Mutations in a nanobody modelled against type III pantothenate kinase

A leucine at the very end of the target chain marked the site, together with a nearby lysine and a group of aromatic side chains. The target was type III pantothenate kinase from Campylobacterales, and the binder was a 113-residue nanobody.

Target sequence: MILCDIGNSTAKFYNNGISKVMSIKEFQKFEPKDTVYFINVNPNFKRKLKGTLFFDLAPYFEINTLYSKELGVDRIAASCAINDGIVIDAGSAITVDMVNKNIHMGGFILPGITKYVEAYKSISSVLDVGLNSQVNLDKIPLNTRDAITYGVVNSVVLLVENIAKNRKIYITGGDGQFLSQFFKNAVYDKNLVFRSMLNVIKSKGL

Starting nanobody: DVQLQASGGGSVQAGGSLRLSCVASQNIVIIYSMGWYRQVPGSQRERVALIAGDQTLYAGSVEGRFTISRDNAKNSIYLQMNNLKPEDSAVYYCRAVRDREYWGQGTQVTVSS

Predicted structure:
Amino acid sequence: MILCDIGNSTAKFYNNGISKVMSIKEFQKFEPKDTVYFINVNPNFKRKLKGTLFFDLAPYFEINTLYSKELGVDRIAASCAINDGIVIDAGSAITVDMVNKNIHMGGFILPGITKYVEAYKSISSVLDVGLNSQVNLDKIPLNTRDAITYGVVNSVVLLVENIAKNRKIYITGGDGQFLSQFFKNAVYDKNLVFRSMLNVIKSKGL
Amino acid sequence: DVQLQASGGGSVQAGGSLRLSCVASQNIVIIYSMGWYRQVPGSQRERVALIAGDQTLYAGSVEGRFTISRDNAKNSIYLQMNNLKPEDSAVYYCRAVRDREYWGQGTQVTVSS
């Protein structure tokens, strides 16, 4: 069986512990040879997934939540992967959700790292300098690259720490490994959502 | 407990058809998923078809030849098996998952060449 997490920019595949990334454009043409269990958060994805080899897992996630009914399946899946703590999915957007004793307590959404970088580029070519992956958050920056990186990273880190207190932080997503280095109590797990999907498949006999 | 009664097996020549039936002792509307599995002696059971909500799944080896369906009024699922091949010969089991998994007794399907 194959698992697929369909996002706004990419589709991530998981099979027997191996993950691959495919652009949404490439995914439009992909024809699987085995069952694909998927979740989809892309509102612009137009391909009709046929029921013969594609199976939508979204209806089978169950979450005990204080959030409104509009909670996206990606945030549901990530939140269902943990029993207690903070879950961060650092993808096209950065989603942050709090789980307390198997109750989803809500969360918030920030732009993804790529979108922050694009925003600076759109302001001025002088700000199109990329990020410093080794930025020191304990010092006020003295150059433009560090100033941009400090602002982006601390916007995420300080906001998360304000709600986390001493809770364990679980981080996934393409930018998750980068962000994880700035948290004292964090675990990066690139397969977090896929483990959640596997649990649903098993418990529902899918 | 859910009790499952499978029937409709038999012997048929290659290219023939069979229809399996599985009757549940309880209302199948409250069941998360139901399906057909098959087993050849010495092998693990393999999933042939699944029905859950309005979604169905088929094993690649049977796609286009087999059709799973559900009749809520009769508390039953069915497996229509067309264009049968000798490699389809197995014991076929009905499965349901509610609070846990439940299995029916098997029904033998034998396809001769």

Every structure and outcome here was a computed prediction, with nothing measured in a laboratory. Each mutant was compared with its parent, the best design up to that point. Residues were numbered sequentially along each chain, without an antibody numbering scheme.

Q55M with L57T, both in CDR2, gave much lower predicted affinity. Binder Q55 had rested against target F55 and D56 and hydrogen-bonded to the D56 backbone, while binder L57 had covered target T35, Y37, L53 and F55. The mutant could not be placed reliably, and either mutation might have been responsible.

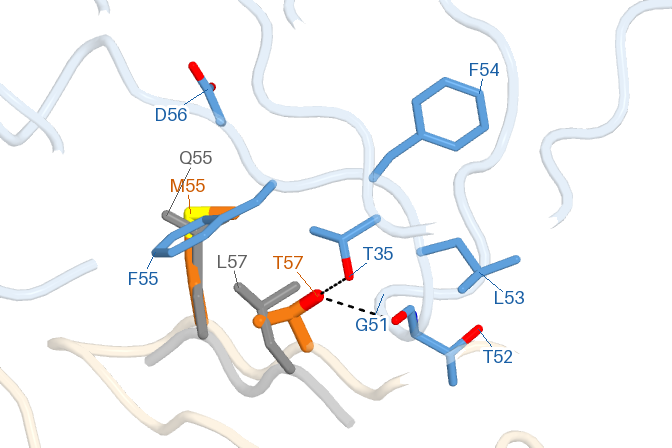
Q55M and L57T near target T35, F55 and D56, with old side chains gray, new ones orange and target residues blue. Here and below, any dashes link polar atoms that lie close in one sampled model; a bond that most other predictions lack is treated as absent in the text.

L57E alone underperformed in silico. Of the leucine's partners, glutamate kept only target T35, and binder E63 lost its packing against target T52. A carboxylate was probably a poor match for this largely nonpolar patch.

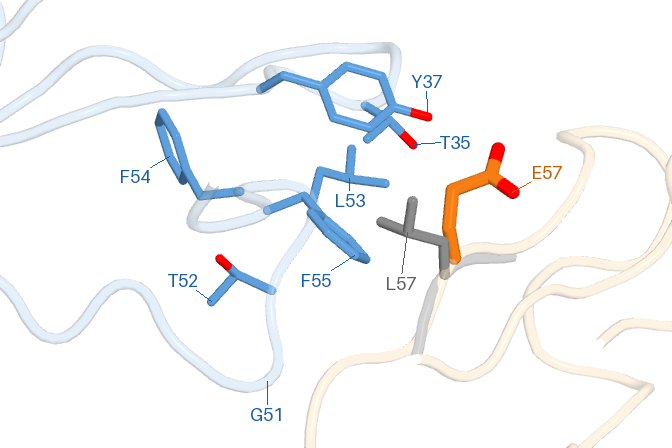
L57E beside target T35, Y37, L53 and F55.

L57I, Y58S and R95S together left predicted affinity about level, and the parent was kept. Isoleucine preserved the contacts with target T35, Y37 and F55 and exchanged L53 for T52. Binder S58 formed a main-chain hydrogen bond with target T52, which the tyrosine had only grazed, while CDR3 lost the bond from R95 to the target G205 backbone. These changes were either minor or offset one another.

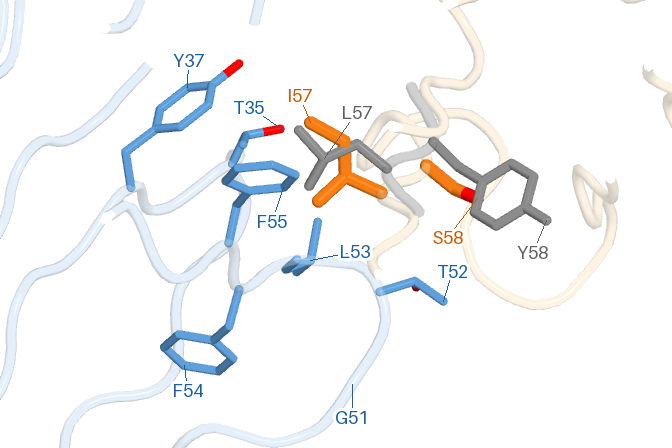
L57I and Y58S with target T35, Y37, T52 and F55.

With S33G, T56I and R95Y, the modelled interface deteriorated sharply. Binder S33 in CDR1 had hydrogen-bonded to the backbone of target K204 and G205, and binder R95 to that of G205, whereas T56 had no consistent partner. No dependable binding mode emerged, possibly because two side chains holding the target's tail were removed at once.

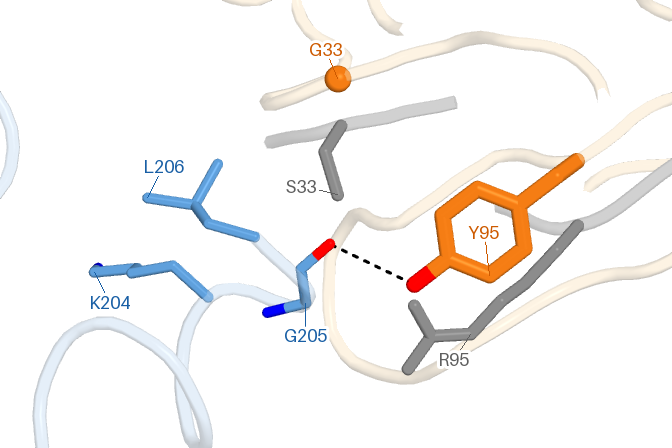
S33G and R95Y near target K204, G205 and L206.

The G53I and R95L mutant was predicted to bind more weakly. In CDR2, isoleucine pressed against target Y60, which glycine had scarcely reached, but leucine at binder position 95 lost the hydrogen bond to target G205. The added packing brought no net benefit in this pairing.

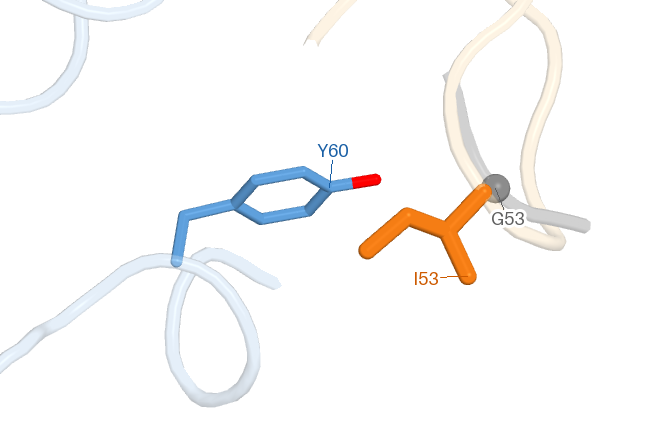
G53I next to target Y60.

A52M, Q55R and L57N, all in CDR2, underperformed severely in silico. Binder A52 had nestled against target F55 and Y60, with its backbone hydrogen-bonded to Y60. The mutant had no reliable placement. Crowding at position 52 was a plausible cause, as was disruption of the Q55 and L57 contacts around target F55.

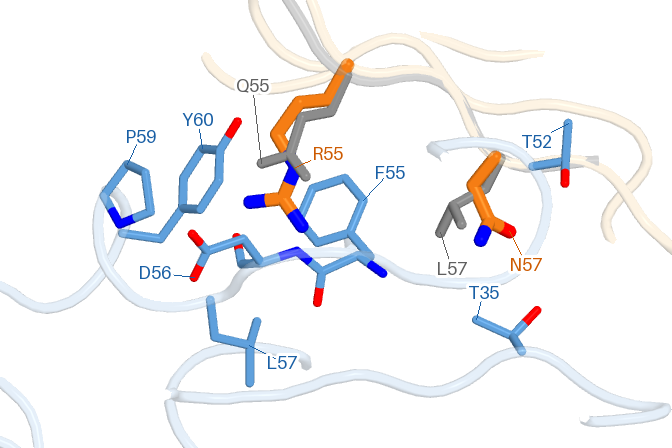
Q55R and L57N, laid onto the parent's pose, near target T35, F55, D56 and Y60.

Predicted affinity was far lower for S33W with A52I, and the geometry of the complex became uncertain. Both mutations enlarged small residues lying close to the target, serine against the backbone of K204 and G205 and alanine against F55 and Y60. One or both sites probably lacked room.

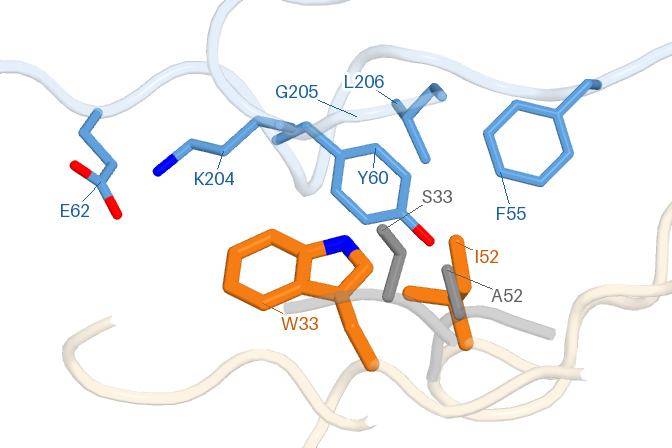
S33W and A52I among target F55, Y60, K204 and G205.

Y32E with R95L lowered predicted affinity. In CDR1, glutamate retained the tyrosine's packing against target K204 and added a salt bridge to it, but also lay near the negatively charged target E62. Binder L95 again lacked the bond to target G205, and binder E63 lost its packing on target T52. The cost could not be assigned to either mutation.

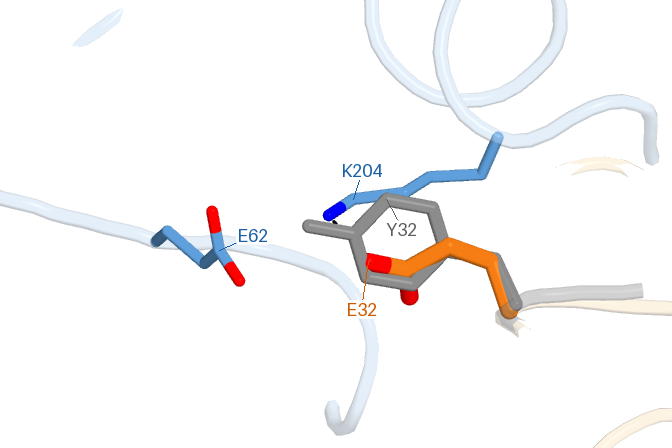
Y32E with target E62 and K204.

S33I and L57D made the modelled interface deteriorate greatly, leaving no trustworthy arrangement. The first removed the hydroxyl that had bonded to the target's tail, and the second put a charge where leucine had met target Y37 and F55. Either could have been disruptive.

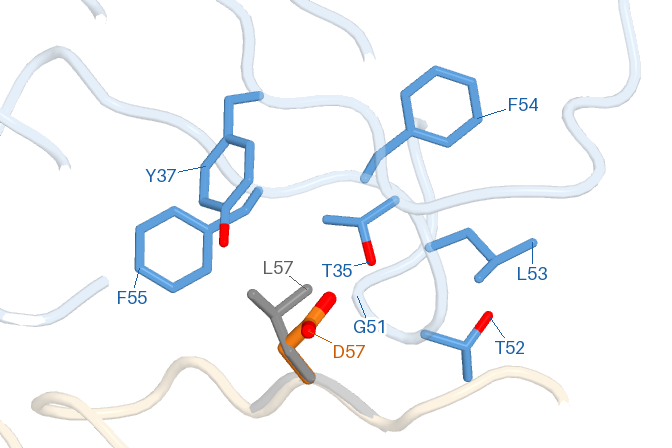
L57D, superimposed on the parent's pose, near target T35, Y37 and F55.

The single CDR3 mutant V97L was predicted to bind far more weakly. Valine had fitted against target K204 and G205, whereas the mutant found no well-defined position. Since both side chains were hydrophobic, the result suggested a need for valine's shorter, beta-branched shape.

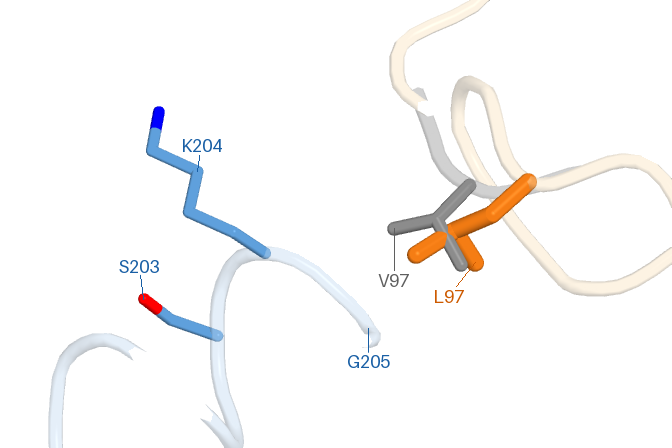
V97L beside target S203, K204 and G205.

L57S underperformed the parent in silico. Serine hydrogen-bonded to target T35 and still touched F55, but gave up Y37 and L53. Binder L50 gained contact with target F55, while binder Y32 and E63 lost their packing on target K204 and T52, respectively. The new polar bond apparently did not replace the lost nonpolar surface.

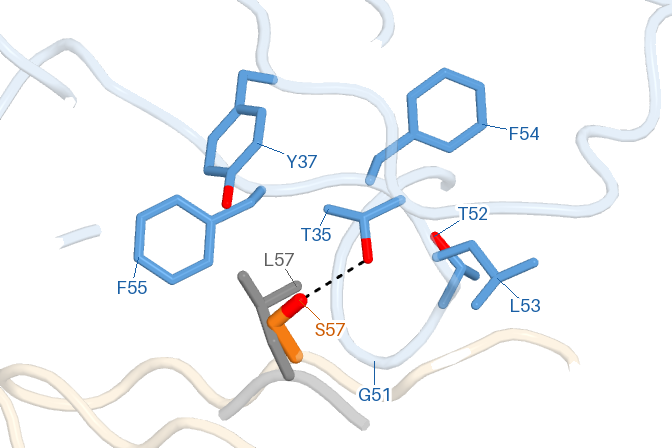
L57S near target T35, Y37, L53 and F55.

Y32I raised predicted affinity, and this mutant became the parent. Isoleucine lay against target K204, as tyrosine had. Elsewhere, binder D54 gained a salt bridge with target K50, and binder E63 lost its packing on target T52. The aromatic ring was evidently dispensable, although the local contacts did not explain the gain.

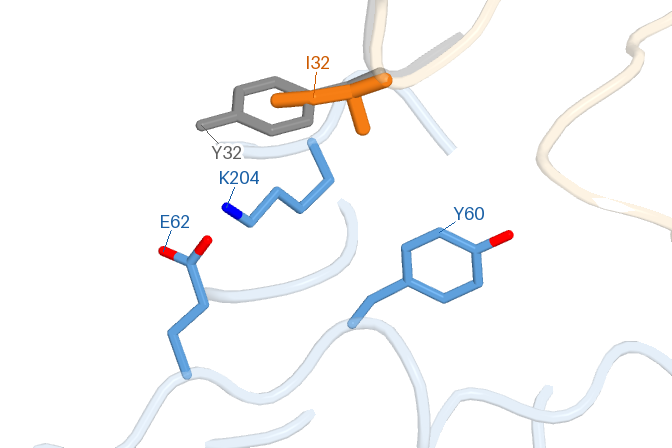
Y32I with target Y60, E62 and K204.

With I30S and I32D in CDR1, the modelled interface improved, and both mutations were carried forward. Position 30 had no lasting target contact before or after. Aspartate kept the packing against target K204 and added a salt bridge, despite the like charge of target E62 nearby. That bridge may have helped, but glutamate had made the same contacts in a mutant that underperformed. Side-chain length or the accompanying mutations could have made the difference.

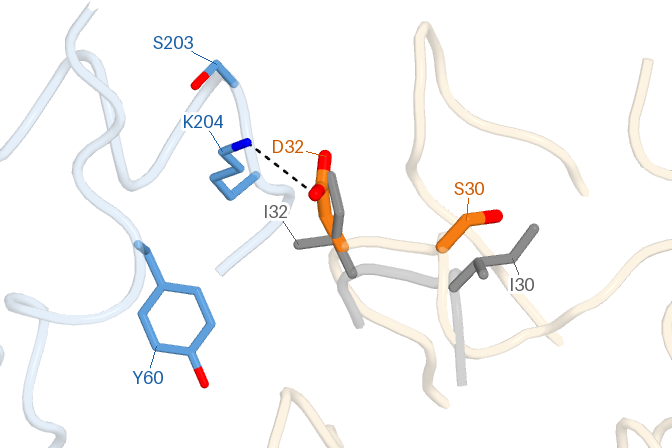
I30S and I32D, shown with target Y60, S203 and K204.

S33L, Q55R and R95Y gave much lower predicted affinity, with no credible placement on the target. Binder R95 only brushed target G205 in this parent. The likelier causes were therefore the losses of S33 and Q55, which had hydrogen-bonded to the target backbone, though neither was tested alone.

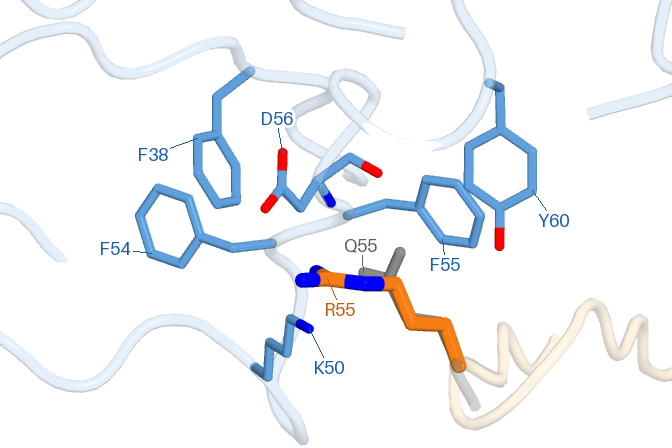
Q55R, laid onto the parent's pose, near target K50, F55, D56 and Y60.

The D54Q, L57Y and R98F mutant underperformed by a wide margin in silico. In the parent, D54 had paired with target K50, L57 had covered target T35, Y37 and F55, and R98 had skimmed target S203. A tyrosine may have been too bulky at position 57, but the predicted complex was too uncertain to show a cause.

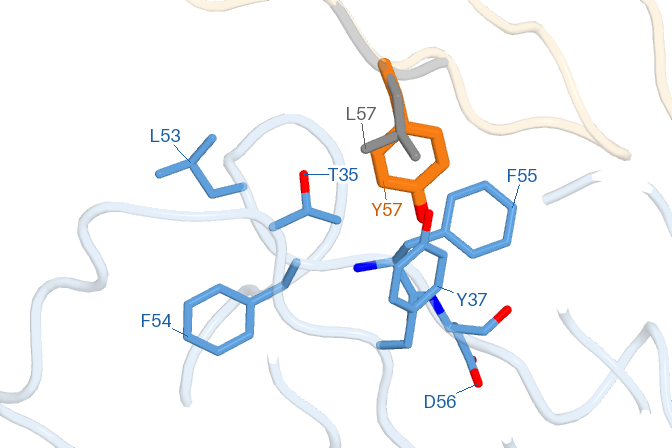
L57Y, overlaid on the parent's pose, beside target T35, Y37 and F55.

Predicted affinity was essentially unchanged by V29D with D54A, and neither was retained. Binder position 29 in CDR1 had no stable partner in either form, while alanine removed the salt bridge to target K50. That bridge probably contributed little, unless V29D compensated for its loss.

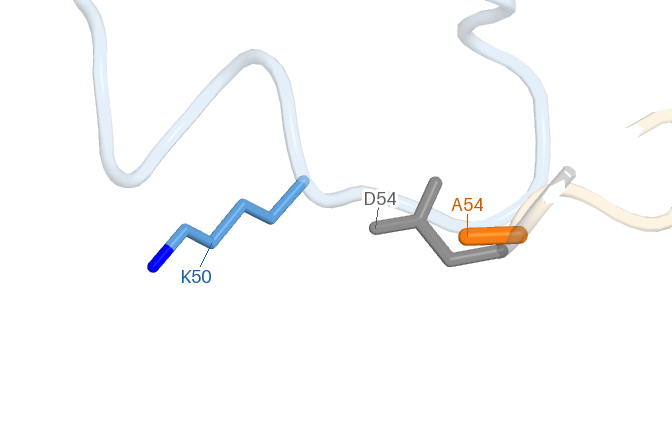
D54A near target K50.

V29D, L57I and D99S together were predicted to bind more tightly, and all were kept. Isoleucine met target T35, Y37 and F55 just as leucine had, and binder positions 29 and 99 made no persistent target contact before or after. The contacts did not account for the improvement, and no one mutation could be credited.

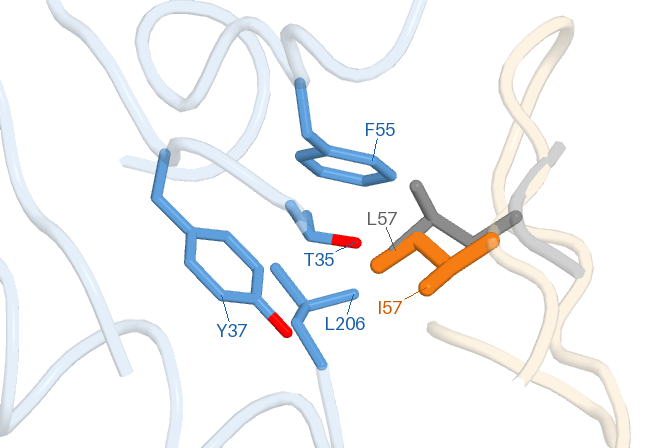
L57I with target T35, Y37, F55 and L206.

This mutant was the best design overall. It differed from the start by V29D, I30S, Y32D, L57I and D99S, and had much higher predicted affinity and a confidently modelled interface.

Final nanobody: DVQLQASGGGSVQAGGSLRLSCVASQNIDSIDSMGWYRQVPGSQRERVALIAGDQTIYAGSVEGRFTISRDNAKNSIYLQMNNLKPEDSAVYYCRAVRSREYWGQGTQVTVSS

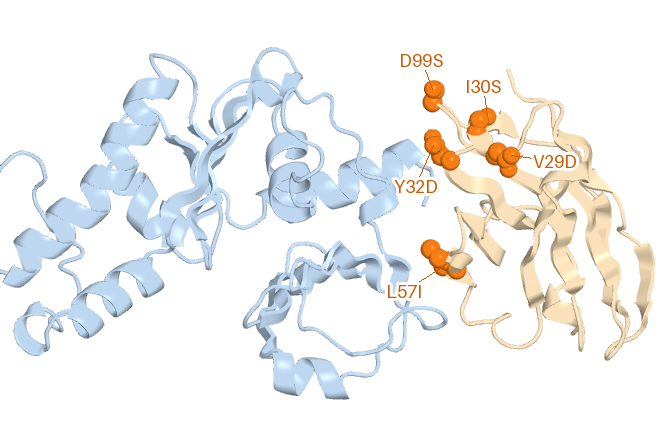
The final complex, with the target pale blue, the binder pale orange and side chains that differ from the start as orange spheres.

Overall, the predictions favored a binder that held both the target's aromatic patch and its C-terminal tail. At the patch, they favored leucine or isoleucine at binder position 57 against target T35, Y37 and F55, along with the small A52 and the hydrogen-bonding Q55. At the tail, they favored valine at position 97, the small hydroxyl side chain of S33, and isoleucine or, alongside I30S, aspartate at position 32 against target K204. Support for binder S33, A52 and Q55 came only from combined mutations, and binder R47 and L50, which contacted target L206, were never varied. Binder D54 appeared replaceable, and the evidence on R95 was mixed. The predictions disfavored acidic or small polar residues at position 57, leucine at 97, and combinations that added bulk at 33 or 52.